Designing a nanobody against an Acinetobacter tail fiber protein

This site on a tail fiber protein from an unclassified Acinetobacter poses a problem of mixed chemistry. Proline, leucine, methionine and phenylalanine side chains lie among arginines and acidic residues, spread over helix, strand and loop. A binder has to cover the nonpolar surface while offering partners to any charges it shields from water. All structures and binding effects described here are computed predictions and should not be taken as experimental results.

Target sequence: MNIEKLTEFAKTGDKNTDELDLERGFPSRIYPARQWFNWLFNELTKKINELIDNKVDKSAISELSEIEAGEGIKTDSKLISASVLKDAITTHAPKPANASTEIKGIVQLNNTLTSNATDQALTAAQGKFIYDRMFGVGQDYQDVKLSRILGTTYTNPTLKPRMINVSIRNTTTGISAETIKVTLNEKPHLFSSGGLDNGGAYKEVNLSLLIPPMGTYKIESTSGGIIVNWLEF

Starting nanobody (VHH) sequence: QVQLQESGGGLVQPGGSLRLSCAASGDVSSIDASGWYRQSPGKQRELVATIESYGFALHVYSVKGRFTISRENAKNAWYLQMNSLKPEDTGVYYCHAFLKNGRDSWGQGTQVTVSS

The two are predicted to dock like this:
Amino acid sequence: MNIEKLTEFAKTGDKNTDELDLERGFPSRIYPARQWFNWLFNELTKKINELIDNKVDKSAISELSEIEAGEGIKTDSKLISASVLKDAITTHAPKPANASTEIKGIVQLNNTLTSNATDQALTAAQGKFIYDRMFGVGQDYQDVKLSRILGTTYTNPTLKPRMINVSIRNTTTGISAETIKVTLNEKPHLFSSGGLDNGGAYKEVNLSLLIPPMGTYKIESTSGGIIVNWLEF
Amino acid sequence: QVQLQESGGGLVQPGGSLRLSCAASGDVSSIDASGWYRQSPGKQRELVATIESYGFALHVYSVKGRFTISRENAKNAWYLQMNSLKPEDTGVYYCHAFLKNGRDSWGQGTQVTVSS
């Protein structure tokens, strides 16, 4: 609702207040001077008109709709209630997409190593598990010669591949070869050396075997050789 | 040195269940892998299941789905839950520790008999 400005009272009239004490007001027991009223109403009408010029009318303030808040395209100033603001945020704010190989977005974590999902991310815990199981991590060559016997089946009981390095030597005079039989997961393989590693002094077979987790291995000499080296990684 | 003590063996009917327990003492920080072996009559010991300190486990095919190895790190203990037992599972079950120096440590063995 618009309030019309007042006519500036006594704009050109006499407004002399030299004998008027503004704190005490009109004196008692005398008639107030006409010019004191002219001044007062002039001041009041001017100040009221100044307020009218500078106020913001409640009717000129419009409320922002929930749809308008969600669109974000209005440029004029509007009031927003707490409920409209909450509803605009919950209804019209961009919803994050689910991530995929083609779309950025939010992603569910997967704490398994056996999933075929292409829209989930691996946990840091599974990343550590992969690292700790990498071949070579926490592994080193161990000399186990004194704890291994030819003809005995052994097992890799760890969850990592193991490297087995074995040397079998035969110093029997006149032998043409050191021959060994290696059985891997119950499947036999035959190895033979006809050569010499030491200028004719002996026959020797040197093997490097990779044993998978749970894999079994057995090494036999068929020609009377002995263990001279046995390293396991 | 690592010392291992088994318990939990016995006589059970086919289809029954047993739970084996192994307690480790001594230099337990030297254990790389924990497991169970069994020795059937007339055969060599064979690995049944193995578990690492992180809880990841492997079982041989013949017991997969029936046996479950588990580990309790705070007690330095591991267990073999044996379900749906068959006469072929009869044997002496050994607690096993594979050490970081490549050596083995064994328990004394516990008899498991599955008979109809």
């Amino acid at each position: 609702m618009n309030i019309e400005k007042l006519t500036e009272f006594a704009k050109t009239g006499d407004k002399n207040t030299d004998e008027l004490d503004l704190e005490r007001g009109f004196p008692s027991r005398i008639y107030p001077a006409r010019q004191w009223f002219n001044w007062l109403f002039n001041e009041l009408t001017k100040k009221i008109n100044e307020l009218i010029d500078n106020k913001v009318d409640k009717s000129a303030i419009s409320e922002l709709s929930e749809i308008e808040a969600g669109e974000g395209i209005k440029t004029d100033s509007k009031l927003i209630s707490a409920s409209v603001l909450k509803d605009a945020i919950t209804t019209h704010a961009p919803k994050p997409a689910n991530a995929s190989t083609e779309i950025k977005g939010i992603v569910q974590l997967n704490n398994t190593l056996t999933s075929n999902a292409t829209d989930q991310a691996l946990t840091a815990a599974q990343g550590k598990f992969i690292y700790d199981r990498m071949f070579g991590v926490g592994q080193d060559y161990q000399d186990v010669k004194l704890s291994r016997i030819l003809g005995t089946t052994y097992t890799n009981p760890t969850l990592k591949p193991r490297m087995i390095n074995v040397s079998i030597r035969n110093t029997t005079t006149g032998i043409s070869a050191e021959t060994i039989k290696v059985t891997l997961n119950e499947k036999p393989h035959l190895f033979s050396s006809g050569g010499l590693d030491n200028g004719g002094a002996y026959k020797e077979v040197n093997l490097s075997l990779l044993i998978p987790p749970m894999g079994t291995y057995k090494i036999e000499s068929t020609s009377g050789g002995i263990i001279v080296n046995w390293l396991e990684f | 040195q690592v010392q291992l003590q088994e318990s939990g063996g016995g006589l059970v009917q086919p289809g029954g269940s047993l739970r084996l327990s192994c307690a480790a003492s001594g230099d337990v920080s030297s254990i790389d892998a924990s497991g169970w072996y069994r020795q059937s009559p007339g055969k060599q010991r064979e690995l049944v299941a193995t578990i690492e300190s992180y809880g990841f486990a492997l079982h041989v095919y013949s017991v997969k789905g029936r046996f479950t190895i588990s580990r309790e790190n705070a007690k330095n203990a591991w267990y073999l839950q044996m379900n749906s037992l068959k006469p072929e599972d009869t044997g002496v079950y050994y607690c096993h520790a594979f050490l970081k120096n490549g050596r083995d440590s064994w328990g004394q063995g516990t008899q498991v008999t599955v008979s109809s």

Numbering is sequential along each chain and follows no antibody scheme. Each design is made from the baseline, meaning the best design so far, and compared with it.

The first design makes K100L in the binder's CDR3, where the lysine only grazes target Q142. Set against the baseline, its predicted binding is far inferior. The variant cannot be placed on the target with confidence, and so slight an original contact does not explain the loss. A nonpolar side chain may suit this loop position less well than a charged one.

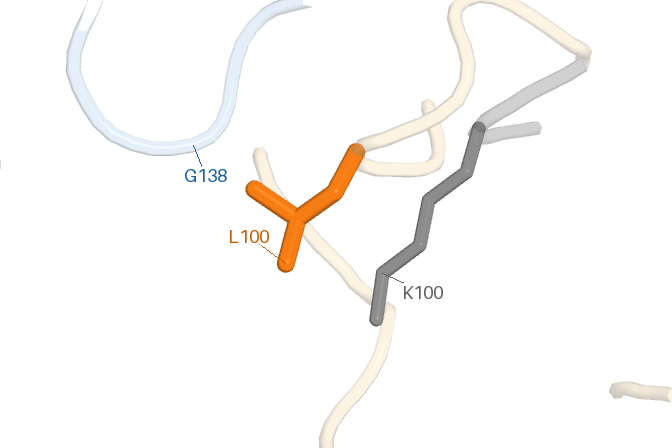
Binder K100L with target G138, showing the old side chain in gray, the new one in orange and the target in blue. Throughout, dashed lines are the polar contacts of just the one model drawn; a bond that most other predictions lack is treated as absent in the text.

L58I changes a CDR2 leucine that rests against target L159 and M214. Where this substitution is made, predicted affinity slips, and no reliable bound arrangement emerges. Isoleucine is just as nonpolar but branches closer to the backbone, which suggests that shape matters at this patch.

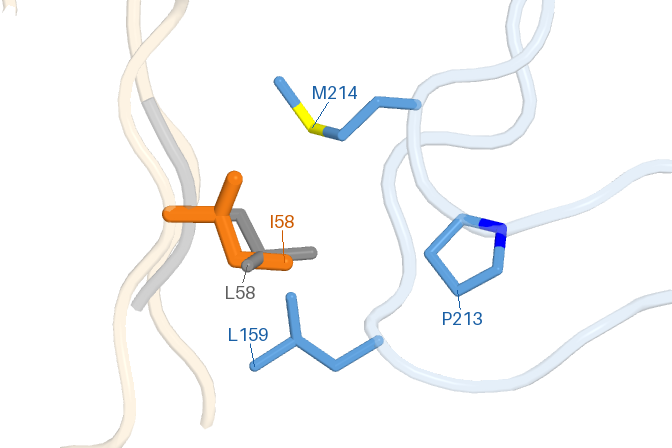
Binder L58I beside target L159, P213 and M214.

F98V and D104E come together in CDR3. Binder F98 lies against target P157, T158 and R162, while binder D104 just reaches target R148. Applied to the baseline, the pair is predicted to disfavor binding strongly, and the binder's placement becomes uncertain. Loss of the broad aromatic surface is a plausible cause, but the effects of the two substitutions cannot be separated.

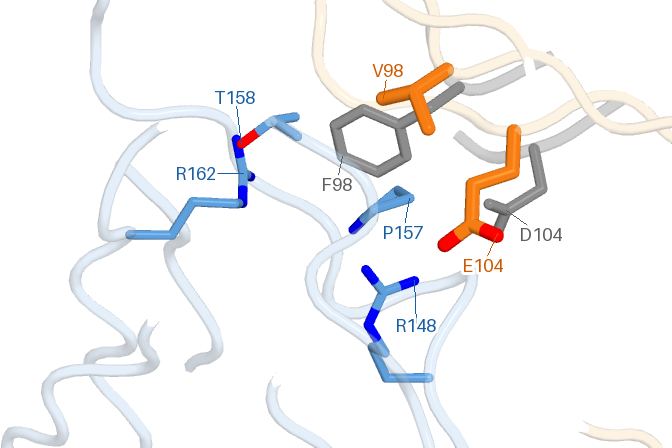
Binder F98V and D104E, laid onto the earlier design's pose, with target R148, P157, T158 and R162.

L58K returns to the binder leucine that contacts target L159 and M214. With lysine in place, the binder is predicted to underperform the baseline by a wide margin. There is no dependable structure to inspect, but a charge would probably be costly to bury against these nonpolar residues. Together with L58I, this points to a need for both the shape and the hydrophobicity of leucine.

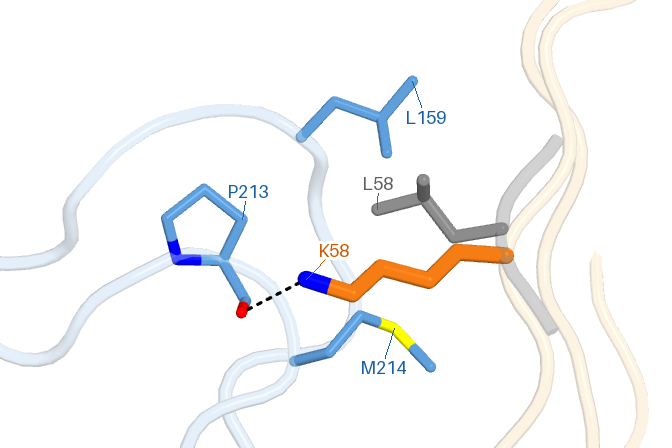
Binder L58K beside target L159, P213 and M214.

N101Q lengthens a CDR3 amide that lightly brushes target Q142 and V144. Taken alone, this variant is expected to bind far less tightly than the baseline. Its position on the target is unresolved, and the original contacts do not account for so large an effect from one methylene group. The starting design remains the baseline.

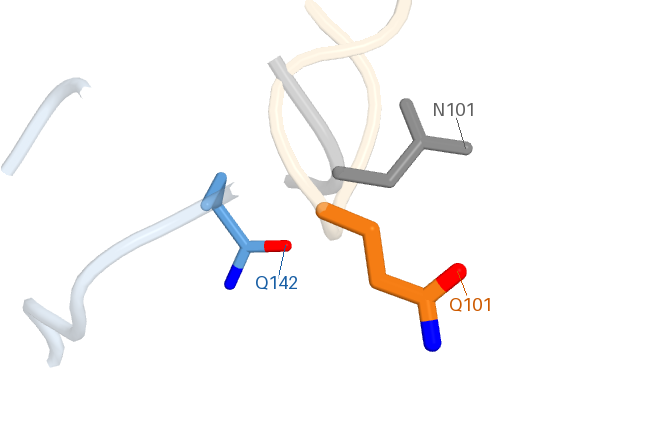
Binder N101Q, laid onto the earlier design's pose, with target Q142.

F56V replaces a CDR2 aromatic ring that sits against target F129, R133 and L159. Set against the baseline, its predicted binding is superior. Valine touches the same target residues, so the contacts alone do not explain the gain, though a compact nonpolar group may fit more easily between the target's helix and loop. F56V is carried forward.

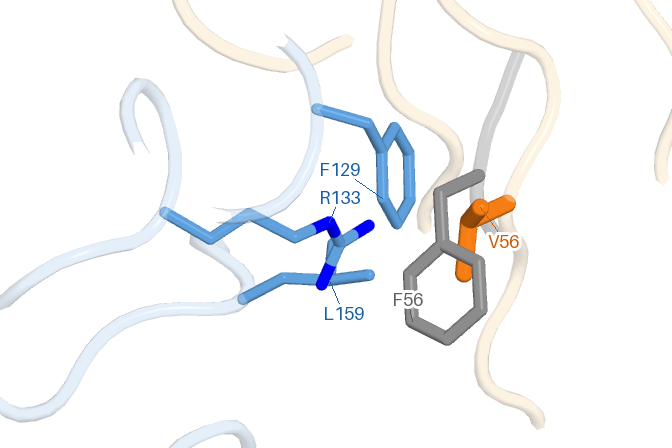
Binder F56V with target F129, R133 and L159.

G102H adds a side chain in CDR3, where glycine makes only glancing contact with target Q142, V144 and R148. With this substitution, predicted affinity climbs. The histidine lies against target Q142, R162, E232 and F233, hydrogen-bonds to E232 and makes a backbone hydrogen bond with R148. Next to it, binder R103 gains a hydrogen bond to the backbone of target D143. The polar ring probably fills unused space and helps anchor the loop. G102H joins the baseline.

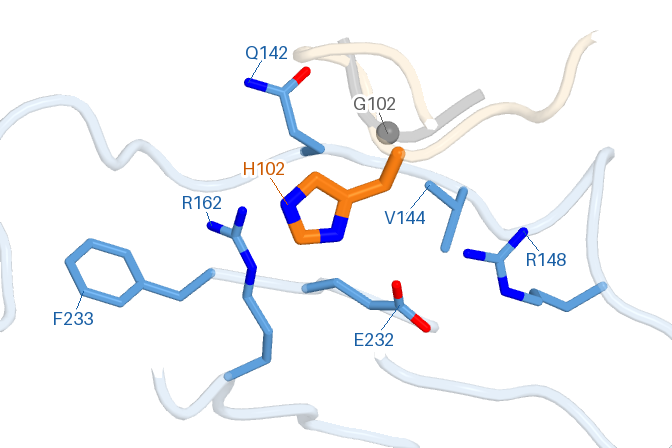
Binder G102H among target Q142, V144, R148, R162, E232 and F233.

D32E lengthens the CDR1 acid that forms a salt bridge with target R162. Applied to the baseline, it is predicted to be roughly binding-neutral. The glutamate gives up the bridge and rests on target T158, suggesting either that the bridge is dispensable or that the new contact offsets its loss. The baseline keeps D32.

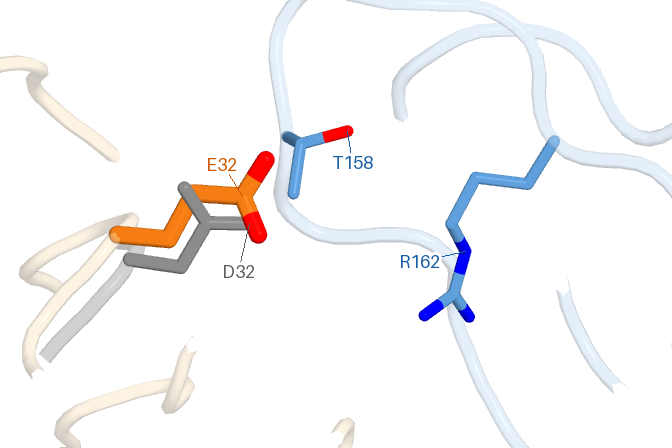
Binder D32E with target T158 and R162.

Y54F removes the hydroxyl from a CDR2 tyrosine that, in this baseline, hydrogen-bonds to target K128 and D132 and leans on F129 and D132. With phenylalanine in place, the modelled binder appears to underperform the baseline. The ring contacts target K128, F129 and D132, but the hydrogen bonds are gone. The hydroxyl likely earns its place by pairing with the charged groups on this helix.

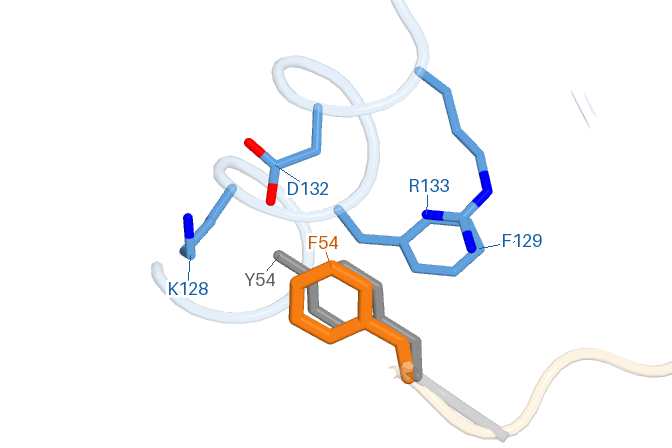
Binder Y54F with target K128, F129, D132 and R133.

E52D and H59F are made together in CDR2. Binder E52 forms a salt bridge with target R133 and touches L159, while binder H59 only skims target M214. By prediction, this variant may well bind more tightly than the baseline. Binder D52 keeps the glutamate's contacts, F59 remains peripheral, and H102 gains a hydrogen bond to target R162. A shorter acid might hold the bridge with less loss of flexibility, but neither substitution is tested alone, so neither can take the credit. Both are carried forward.

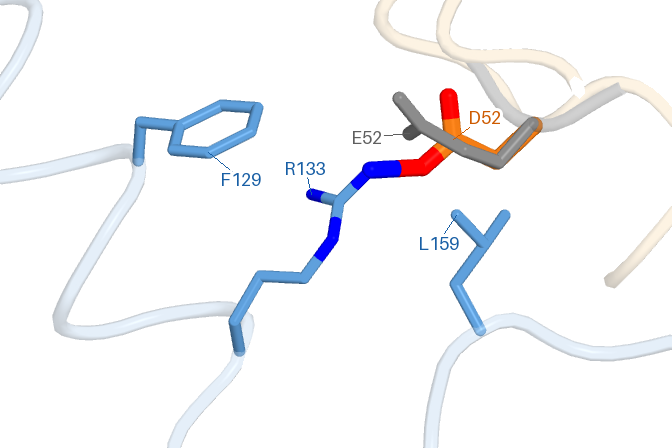
Binder E52D with target F129, R133 and L159.

D32S and Y54E alter CDR1 and CDR2 at once. Binder D32 pairs with target R162, and binder Y54 lies against target F129 and D132, hydrogen-bonding to the latter. Set against the baseline, the variant's computed binding is inferior. The serine makes no lasting contact, and the glutamate touches target R133 but brings its negative charge close to target D132. Binder F98 gains contact with target R162, while the hydrogen bonds from binder H102 to target R162 and from binder R103 to target D143 disappear. Charge repulsion probably contributes, though its share is unknown.

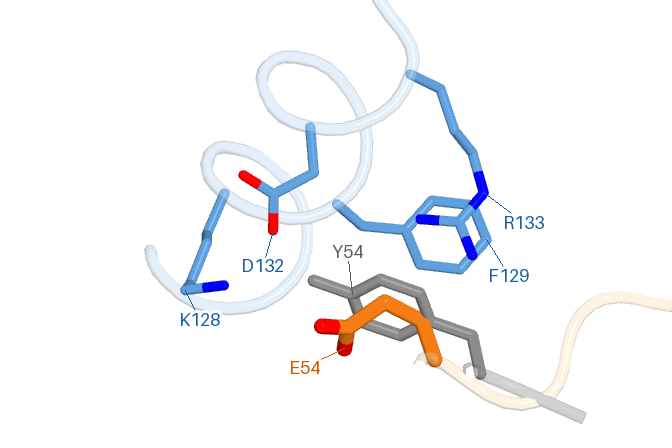
Binder Y54E with target K128, F129, D132 and R133.

H102T replaces the CDR3 histidine that nestles among target Q142, R162, E232 and F233, with hydrogen bonds to R162 and E232 and a backbone hydrogen bond with R148. Where it is made, predicted affinity falls steeply, and no trustworthy complex results. Threonine is probably too short to span the ring's partners, and its branching may also constrain a loop that accommodates glycine or histidine.

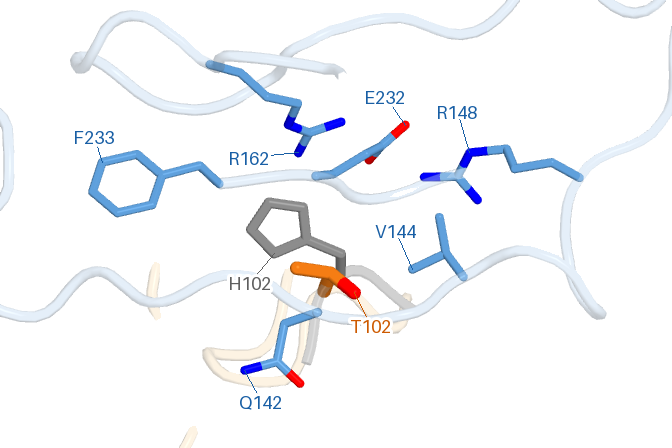
Binder H102T among target Q142, V144, R148, R162, E232 and F233.

D52L puts a nonpolar residue in place of the CDR2 aspartate that bridges to target R133 and touches L159. Applied to the baseline, it is predicted to disfavor binding heavily. Leucine keeps the contact with target L159 but cannot form the salt bridge. Elsewhere, binder D32, A33 and L47 lose their respective contacts with target R162, T158 and P157, although binder F98 picks up target R162. Since both glutamate and aspartate form the bridge, a negative charge here likely helps seat the wider interface.

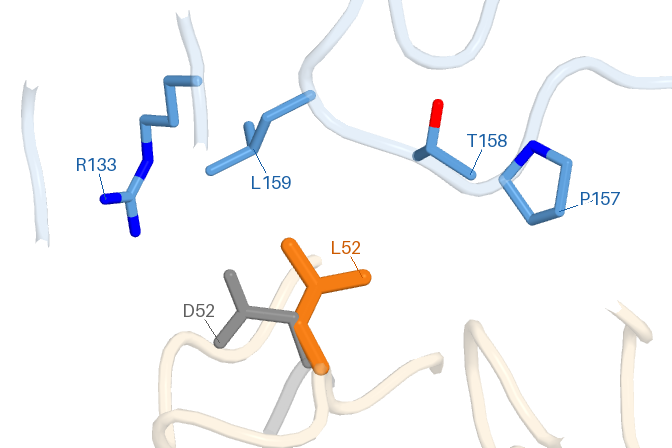
Binder D52L with target R133, P157, T158 and L159.

T50K and K100S pair a CDR2 substitution with one in CDR3. Binder T50 sits against target P157 and hydrogen-bonds to its backbone, while binder K100 scarcely meets target Q142. With both in place, the binder is predicted to fall far short of the baseline and has no well-defined placement. A long, charged lysine may not fit where threonine does. However, K100L alone is also very costly in the predictions, so either substitution could be responsible.

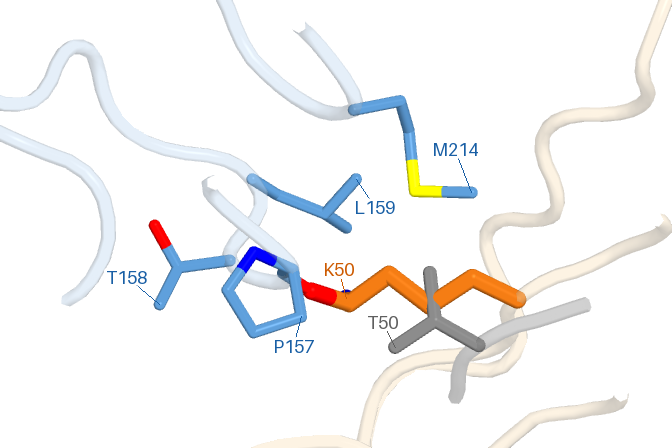
Binder T50K with target P157, T158, L159 and M214.

D32F puts an aromatic ring in place of the CDR1 aspartate paired with target R162. Taken alone, this variant is expected to bind less tightly than the baseline. The phenylalanine rests on target T158 with no salt bridge, and target R162 gains contact with binder F98 but loses its hydrogen bond with binder H102. D32E also trades the bridge for target T158 at no evident cost, so the broken bridge is an incomplete explanation. The ring's bulk, or the absence of a negative charge near the arginine, may make the difference.

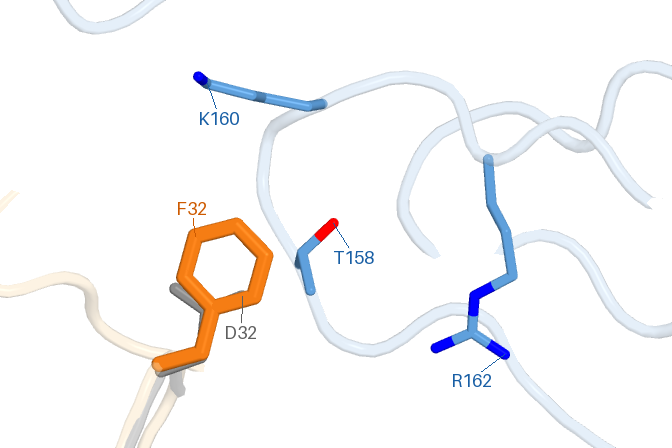
Binder D32F with target T158, K160 and R162.

The best design overall carries E52D, F56V, H59F and G102H. Its predicted binding is far better than that of the starting nanobody, and its interface is modelled with moderate confidence.

Final sequence: QVQLQESGGGLVQPGGSLRLSCAASGDVSSIDASGWYRQSPGKQRELVATIDSYGVALFVYSVKGRFTISRENAKNAWYLQMNSLKPEDTGVYYCHAFLKNHRDSWGQGTQVTVSS

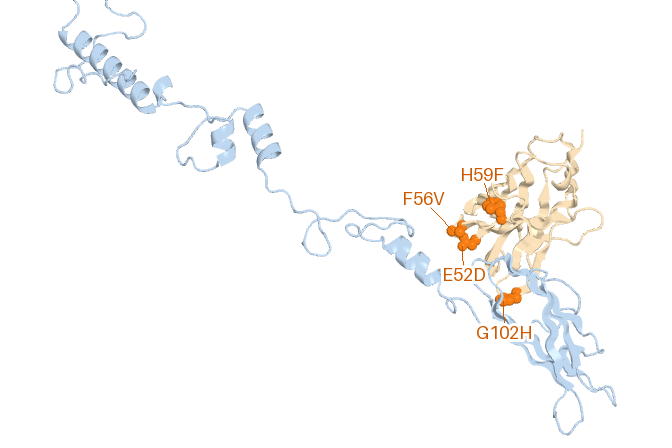
The whole final complex, with the target in pale blue, the binder in pale orange and the side chains changed by E52D, F56V, H59F and G102H as orange spheres.

The predictions favor a binder whose CDR2 matches the target's mixed surface residue by residue. That means an acid at binder position 52 for target R133, tyrosine at 54 to hydrogen-bond with target D132, compact valine at 56 against target F129, R133 and L159, and leucine at 58 on target L159 and M214. In CDR3 they favor histidine at 102, whose ring can both pack and hydrogen-bond near target R162 and E232. Either acid serves at binder position 32. Binder T50 and F98 cover target P157 and seem worth keeping, though each is changed only alongside another substitution.

The predictions argue against a nonpolar replacement for the acid at binder position 32 or 52, loss of the hydroxyl at 54, isoleucine or lysine at 58, and threonine at 102. An acid facing target D132 is probably best avoided too. They also favor leaving binder K100 and N101 alone, since a residue that hardly contacts the target is not necessarily free to change.